# Designing a nanobody against ribosomal protein bS20c

The target is bS20c, a eukaryotic protein of the small ribosomal subunit.

Target sequence: MANTKSALKSIKKSTRNYIRNRSNKSAVRTIYKRCVNSIAEYTDDTASKVQHQLNFTYSKLDKAVKQGIYHKNKAARKKAQLARLLKLKLNN

The binder is a 114-residue nanobody, numbered sequentially along its chain rather than by an antibody scheme.

Starting sequence: QVQLVESGGGLVQAEGSLRLSCLVSGDWSGMLAMGWYRQAPGKQREFVARIYFTGRTKYADSVRGRFTISKDNSKKTLYLQMGSLQPEDTAVYYCRLVSTDDYWGQGTQVTVSS

Backbone model:
Amino acid sequence: MANTKSALKSIKKSTRNYIRNRSNKSAVRTIYKRCVNSIAEYTDDTASKVQHQLNFTYSKLDKAVKQGIYHKNKAARKKAQLARLLKLKLNN
Amino acid sequence: QVQLVESGGGLVQAEGSLRLSCLVSGDWSGMLAMGWYRQAPGKQREFVARIYFTGRTKYADSVRGRFTISKDNSKKTLYLQMGSLQPEDTAVYYCRLVSTDDYWGQGTQVTVSS
């Protein structure tokens, strides 16, 4: 029946969206943690690599907002946390 | 809010060992890093060791190989295992928790006699 097929299609779409969003959220958390460790290992020799990692992570946080995974305030907070950790590393 | 209480300081002979503890009370779910700092009389407070929420650690060069930072999440406690202590390690040791805000403990005295 048309209503039954429509309901099944809607459930299938909702399930697919949930799995994709969970995977994307996990990937963002992994990228964030990698950036934290890159900052923790900051030296004059790795400064360019750390900046690249930071820029990459900021871009992924912005993308997470566009994808609806994060609210814009959460992304801003995560960026501020990375900046705070960089300042902590530089000033000890 | 978060509060930090250090313990385990005291008087120890050179080459001795101490373990400092820092008990965290309150919500620490936003913790980014915890660490130990020390201040000898007449000197600026200096970094000793740090552990990030990822588990990565960092040590000041003066304590590398002698001190070990760790934490026990179930007890909400940060540790500093101090070995091969020297008179130069004499200081007040402070626990720090870095989150959105910056929290410090009251300090615990470590005195190393020759």

The site on the target comprises two helical stretches, Tyr32 to Glu41 and Arg77 to Lys89, plus Asn92 in a loop. It mixes nonpolar side chains with charged ones, mostly positive.

All structures and binding outcomes here are computed, not measured. Each mutant is built on and compared with the working design, the best one so far.

## 1. Phe53→Tyr + Thr100→Asp

Problem: What follows from adding a hydroxyl in CDR2 and a negative charge in CDR3?

Solution: Predicted affinity rises, and both edits enter the working design. Tyr53 packs against target Tyr32, Lys33 and Val36, as phenylalanine did. Thr100 only grazed target Arg84, while Asp100 also brushes Arg77 and Gln81. An acid plausibly suits these arginines, but neither edit can be credited alone.

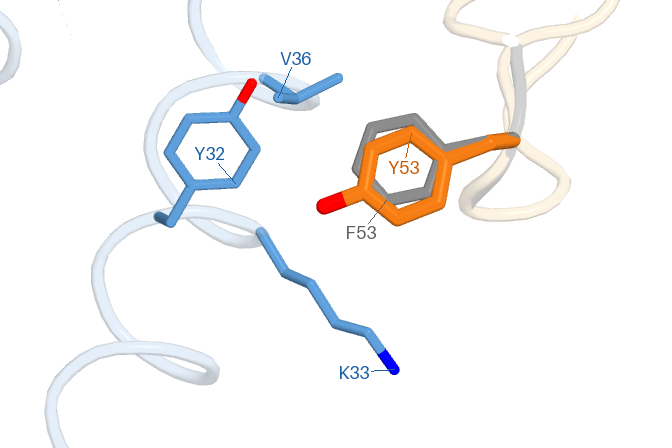
Phe53→Tyr beside target Tyr32, Lys33 and Val36, with the old side chain gray, the new one orange and target residues blue. Throughout, dashed lines are the polar contacts of just the one model drawn; the description keeps to bonds found in a majority of the models.

## 2. Tyr52→Trp

Problem: How does a larger aromatic fare at this CDR2 position?

Solution: The predicted loss is large. Tyr52 rests on target Val36, Ala40 and Leu85, bridging both helical stretches. With tryptophan, no reliable pose emerges, so crowding is only a possible explanation.

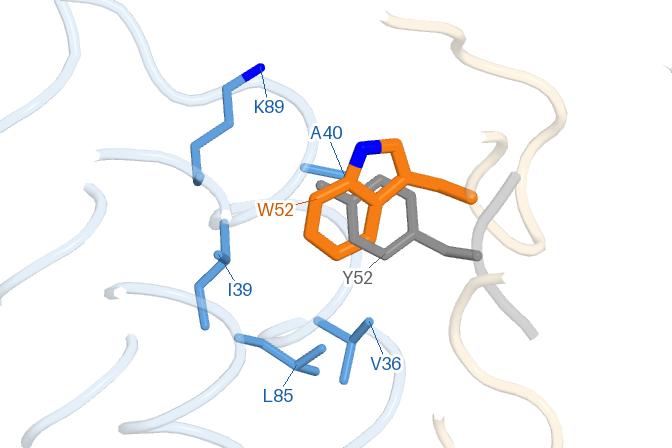
Tyr52→Trp with target Val36, Ala40 and Leu85.

## 3. Arg50→Tyr + Arg96→Leu

Problem: What happens when arginines in CDR2 and CDR3 both become uncharged?

Solution: The mutant scores below the working design. Arg50 lay against target Leu88 and hydrogen-bonded to Asn92; Tyr50 lies against Leu85 and Leu88 and bonds to Arg84. Position 96 remains marginal. The pose shifts, moving binder Leu32 from target Gln81 and Leu85 to Tyr32 and Val36, so the new contacts may not repay those surrendered.

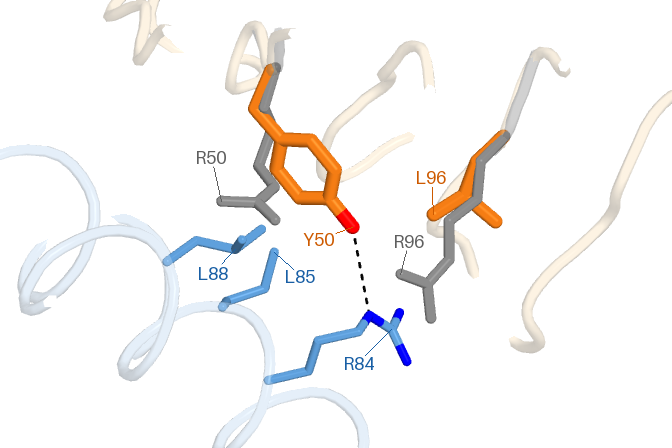
Arg50→Tyr + Arg96→Leu near target Arg84, Leu85 and Leu88, with the old binder laid onto the new pose.

## 4. Tyr53→Trp

Problem: What does a double ring do at position 53?

Solution: The edit is computed to be unfavorable. Tryptophan meets the same target residues as tyrosine: Tyr32, Lys33 and Val36. The contacts do not explain the loss, though the extra bulk finds no new partner.

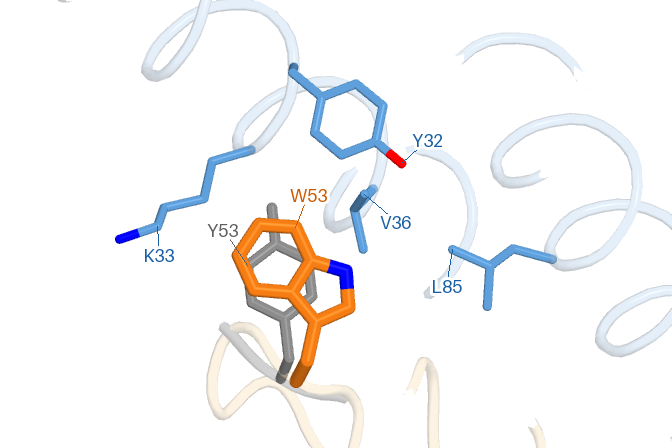
Tyr53→Trp with target Tyr32, Lys33 and Val36.

## 5. Asp101→Gly

Problem: How does CDR3 respond to losing an acidic side chain?

Solution: This is a predicted gain, and Gly101 is carried forward. Both residues merely skim target Arg84. Elsewhere, the backbone of binder Asp100 gains a hydrogen bond to Arg84, and binder Lys58 gains a salt bridge with target Glu41. Glycine's flexibility may let the loop settle more comfortably.

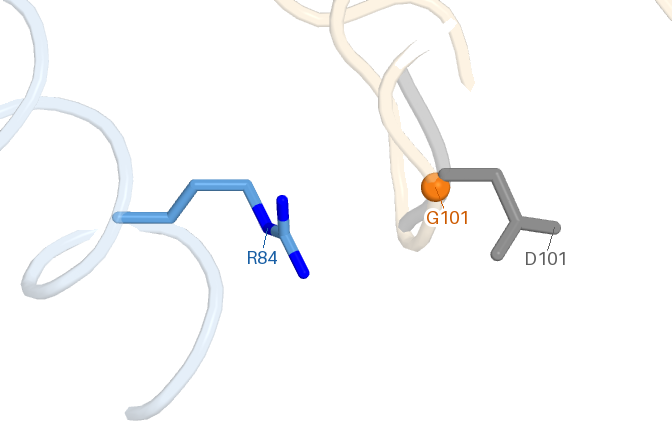
Asp101→Gly beside target Arg84.

## 6. Ser99→Arg

Problem: What comes of a long, positive side chain in CDR3?

Solution: Predicted affinity falls. Position 99 keeps its backbone hydrogen bond to target Arg84, but neighboring Asp100 loses a salt bridge to target Arg77 and a hydrogen bond to Gln81. Added positive charge may be unwelcome near this basic stretch.

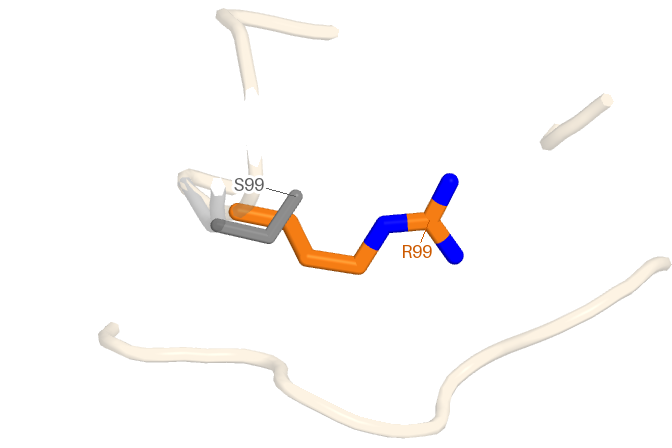
Ser99→Arg, with no target residue close enough to be drawn.

## 7. Lys58→Asn

Problem: How does a short, neutral amide compare with lysine in CDR2?

Solution: The mutant comes out ahead in the prediction and becomes the working design. Lys58 paired with target Glu41 but also sat near the like charge of Lys89. Asn58 instead hydrogen-bonds to the backbone of target Ala40. That bond and the relief from repulsion apparently outweigh the salt bridge.

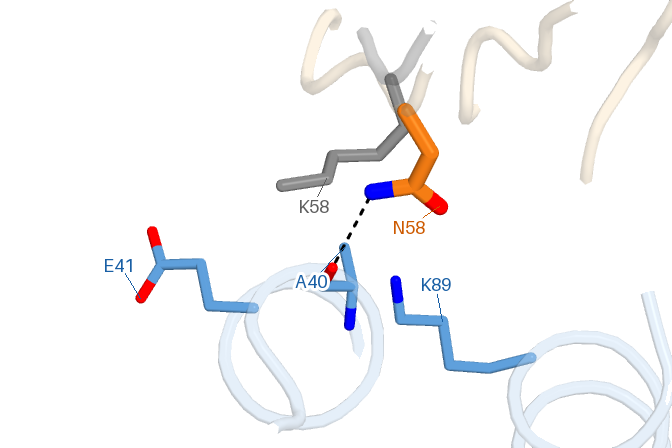
Lys58→Asn with target Ala40, Glu41 and Lys89.

## 8. Leu32→Tyr

Problem: What is the effect of an aromatic ring here in CDR1?

Solution: Predicted affinity falls sharply. Leucine packed against target Gln81 and Leu85. Tyrosine reaches Val36, Ala40, Leu85 and Leu88 and bonds to the Ala40 backbone. Meanwhile, binder Tyr52 loses target Leu85, and binder Tyr53 loses target Tyr32. The ring seems to gain its contacts by displacing well-placed neighbors.

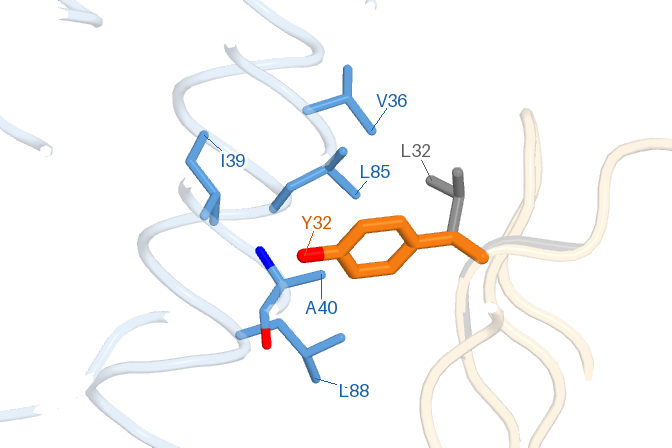
Leu32→Tyr near target Val36, Ala40, Leu85 and Leu88, with the old binder laid onto the new pose.

## 9. Arg50→Trp + Asn58→Ile

Problem: How do two hydrophobic replacements in CDR2 fare?

Solution: They score far below the working design. Trp50 makes no lasting contact where arginine engaged target Leu88 and Asn92. Ile58 only grazes target Ala40 and Lys89, and its side chain cannot hydrogen-bond. Binder Asp100 also loses its partners. The missing polar bonds probably matter, but the edits' effects cannot be separated.

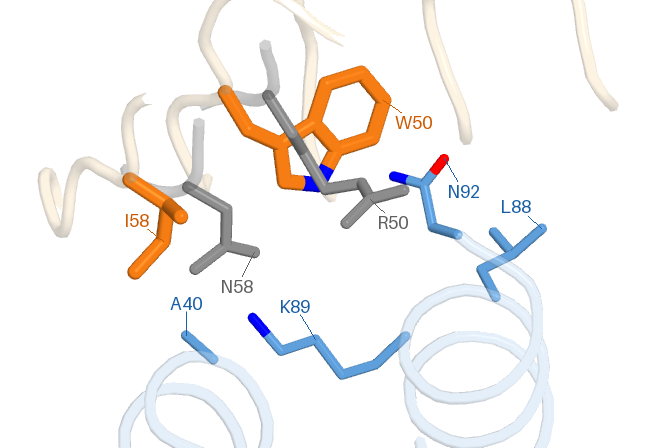
Arg50→Trp + Asn58→Ile with target Ala40, Leu88, Lys89 and Asn92.

## 10. Asn58→Glu

Problem: What does a negative charge do at position 58?

Solution: It is computed to be strongly unfavorable. Glu58 forms a salt bridge with target Lys89 but gives up the Ala40 backbone bond, and binder Tyr37 leaves target Asn92. With Glu41 and Lys89 both nearby on the target, either charge may meet repulsion, which would explain the preference for asparagine.

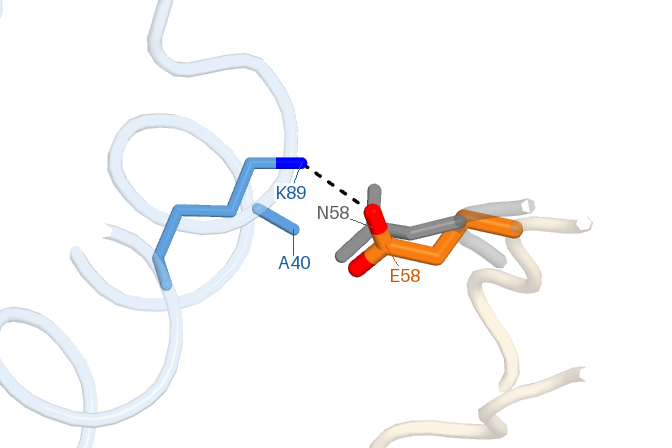
Asn58→Glu with target Ala40 and Lys89.

## 11. Asp100→Glu

Problem: Does lengthening this CDR3 acid by one carbon matter?

Solution: Predicted affinity is about unchanged, and aspartate stays. Asp100 forms a salt bridge with target Arg77 and a hydrogen bond with Gln81, whereas Glu100 bonds through its backbone to Arg84. Those particular aspartate contacts therefore appear replaceable.

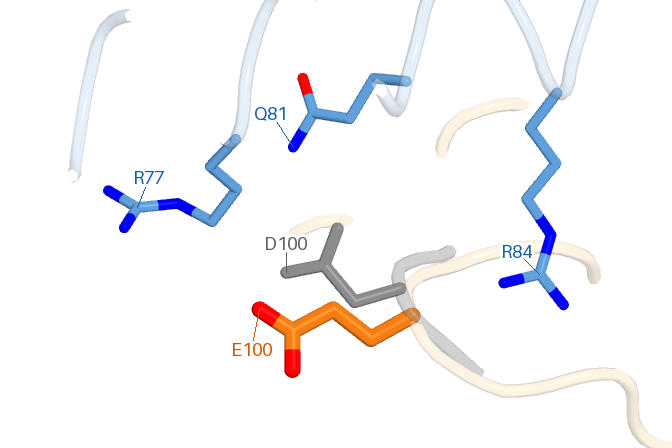
Asp100→Glu with target Arg77, Gln81 and Arg84.

## 12. Asp102→Val

Problem: What follows when another CDR3 acid becomes a branched hydrophobe?

Solution: The mutant comes out far behind in the prediction. Asp102 has no stable target contact, yet with valine the complex cannot be placed confidently. Contacts offer no explanation; the aspartate might support the loop's shape or complement the target's positive charge from a distance.

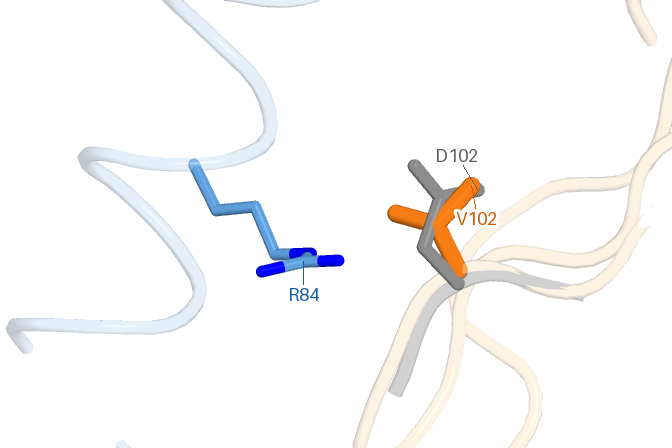
Asp102→Val near target Arg84, with the mutant laid onto the earlier design's pose.

## 13. Arg96→Phe

Problem: How does an aromatic compare with arginine at the base of CDR3?

Solution: The two score about level, so arginine remains. Arg96 lightly touches target Leu88 and Asn92, while Phe96 packs properly against Leu88. Binder Asp102 gains a salt bridge to target Arg84, but binder Asp100 and Tyr37 lose target Arg77 and Asn92, respectively. The changes seem to cancel.

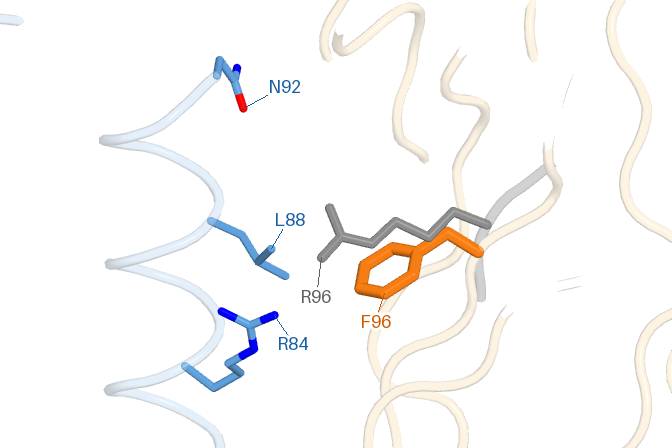
Arg96→Phe with target Arg84, Leu88 and Asn92.

## 14. Leu32→Thr

Problem: What about a smaller, more polar residue in CDR1?

Solution: A large predicted loss results. Threonine still touches target Gln81 and Leu85, but hydrogen bonds from binder Arg50 to target Asn92 and from binder Asp100 to Gln81 disappear. Taken with the tyrosine mutant, this suggests that the position needs leucine's size and nonpolar shape.

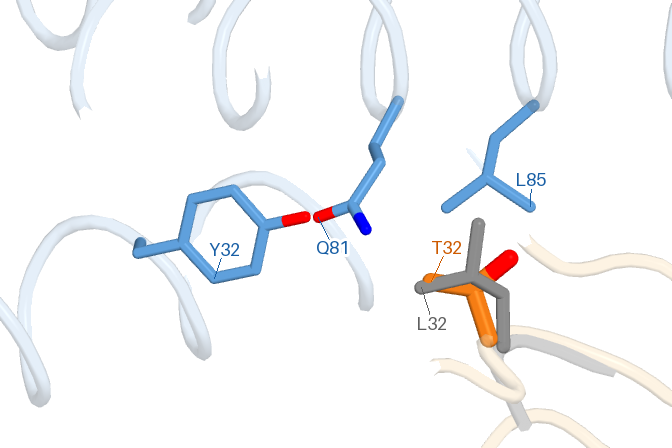
Leu32→Thr in the binder, with target Tyr32, Gln81 and Leu85.

## 15. Tyr52→Ile

Problem: How does a branched aliphatic side chain serve at position 52?

Solution: Predicted affinity drops steeply. Tyrosine's packing on target Val36, Ala40 and Leu85 gives way to glancing contact with Val36, Asn37 and Ala40. Isoleucine seems too short to span the patch, and the tryptophan result suggests an upper size limit too.

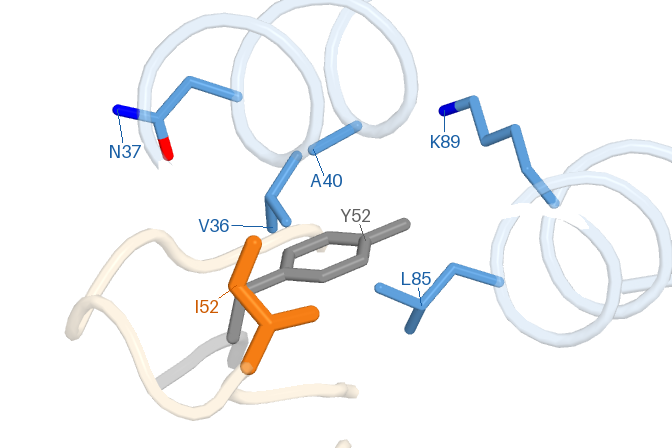
Tyr52→Ile with target Val36, Asn37, Ala40 and Leu85.

## 16. Tyr53→Arg

Problem: What happens when this CDR2 ring gives way to a positive charge?

Solution: The mutant scores well below the working design, a large loss. Packing against target Tyr32 and Val36 vanishes, and Arg53 sits near target Lys78. Lost nonpolar contact and charge repulsion probably both contribute.

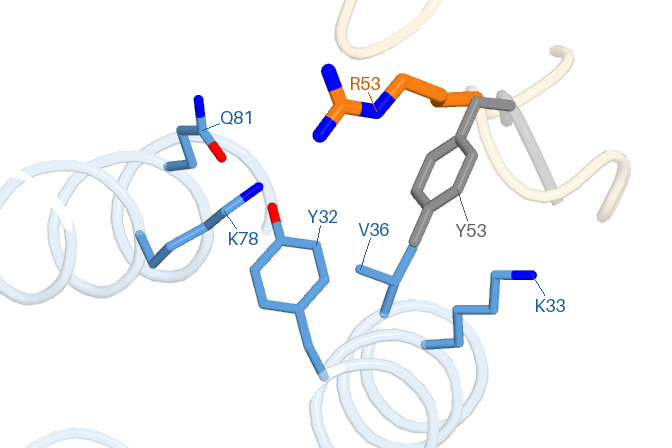
Tyr53→Arg with target Tyr32, Val36 and Lys78.

## 17. Arg56→Tyr

Problem: What does the reverse exchange do elsewhere in CDR2?

Solution: The edit is computed to be roughly neutral and is not kept. Arg56 lies against target Asn37 and forms a salt bridge with Glu41. Tyr56 covers Asn37, Ala40 and Glu41, so broader packing apparently compensates for the charge pair.

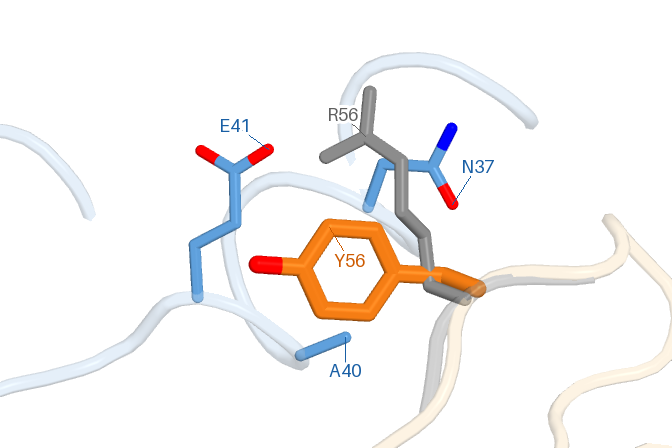
Arg56→Tyr with target Asn37, Ala40 and Glu41.

## 18. Leu32→Tyr + Thr54→Ser

Problem: How does the CDR1 tyrosine fare alongside a smaller CDR2 residue?

Solution: The pair is computed to be highly unfavorable, and no dependable pose is found. In the working design, Leu32 meets target Gln81 and Leu85, while Thr54 packs against Lys33, Val36 and Asn37 and hydrogen-bonds to Asn37. Leu32→Tyr alone already brings a large predicted loss, so serine's own effect is unknown.

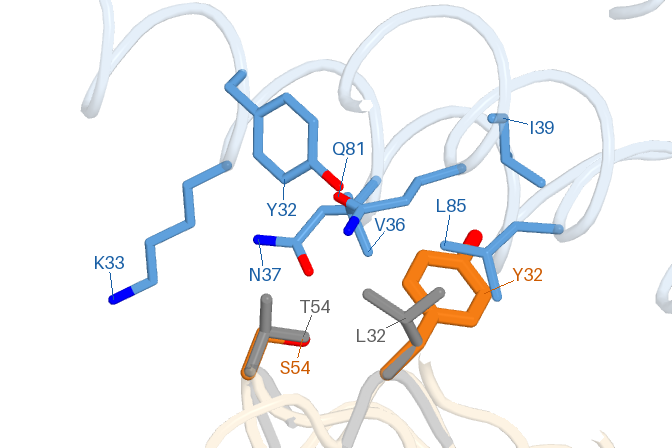
Leu32→Tyr + Thr54→Ser near target Lys33, Val36, Asn37, Gln81 and Leu85, with the mutant laid onto the earlier design's pose.

## 19. Tyr52→Phe + Arg96→Gly

Problem: What results from removing a CDR2 hydroxyl and a CDR3 side chain?

Solution: The mutant comes out behind in the prediction. Phe52 preserves the packing on target Val36, Ala40 and Leu85, while Gly96 loses arginine's light contacts. Other contacts rearrange much as with Phe96, but without its packing on target Leu88. Either edit could be responsible.

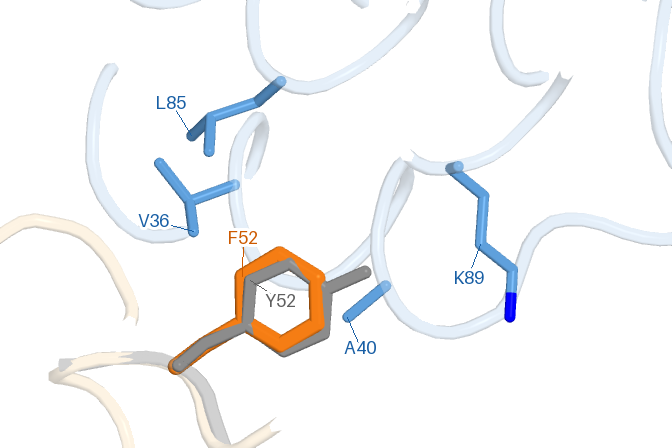
Tyr52→Phe with target Val36, Ala40, Leu85 and Lys89.

## The resulting design

The best design is mutant 7, carrying Phe53→Tyr + Lys58→Asn + Thr100→Asp + Asp101→Gly. It scores far above the start, and its interface is predicted with confidence.

Final sequence: QVQLVESGGGLVQAEGSLRLSCLVSGDWSGMLAMGWYRQAPGKQREFVARIYYTGRTNYADSVRGRFTISKDNSKKTLYLQMGSLQPEDTAVYYCRLVSDGDYWGQGTQVTVSS

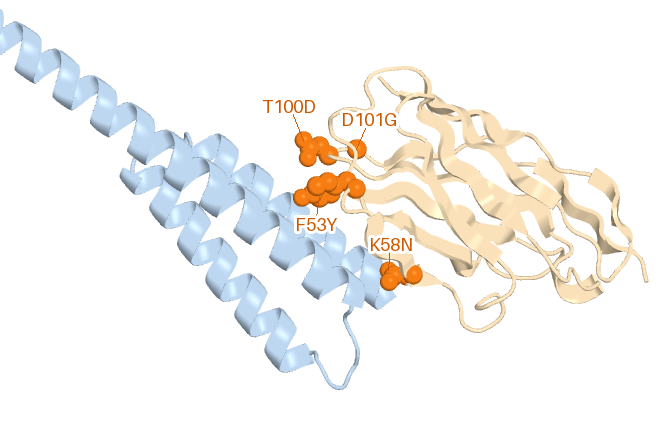
The final complex, with the target pale blue, the binder pale orange and side chains that differ from the start as orange spheres.

## What this target wants

The predictions favor closely fitted packing across both helical stretches: binder Leu32 on target Gln81 and Leu85, Tyr52 on target Val36, Ala40 and Leu85, and Tyr53 on target Tyr32 and Val36. Binder Val98 adds packing on target Arg84 and Leu88.

Around this core, the favored design uses hydrogen bonds from binder Arg50 to target Asn92, Thr54 to target Asn37, neutral Asn58 to the target's Ala40 backbone, and the Ser99 backbone to target Arg84. Facing the basic stretch, CDR3 does best with either acid at 100, glycine at 101 and aspartate at 102. Binder positions 56 and 96 tolerate tyrosine and phenylalanine, respectively.

The predictions disfavor resizing binder Leu32, tryptophan at 52 or 53, isoleucine at 52, arginine at 53 or 99, either charge at 58, and valine at 102. A new contact is of little use if it costs the fit of the surrounding residues.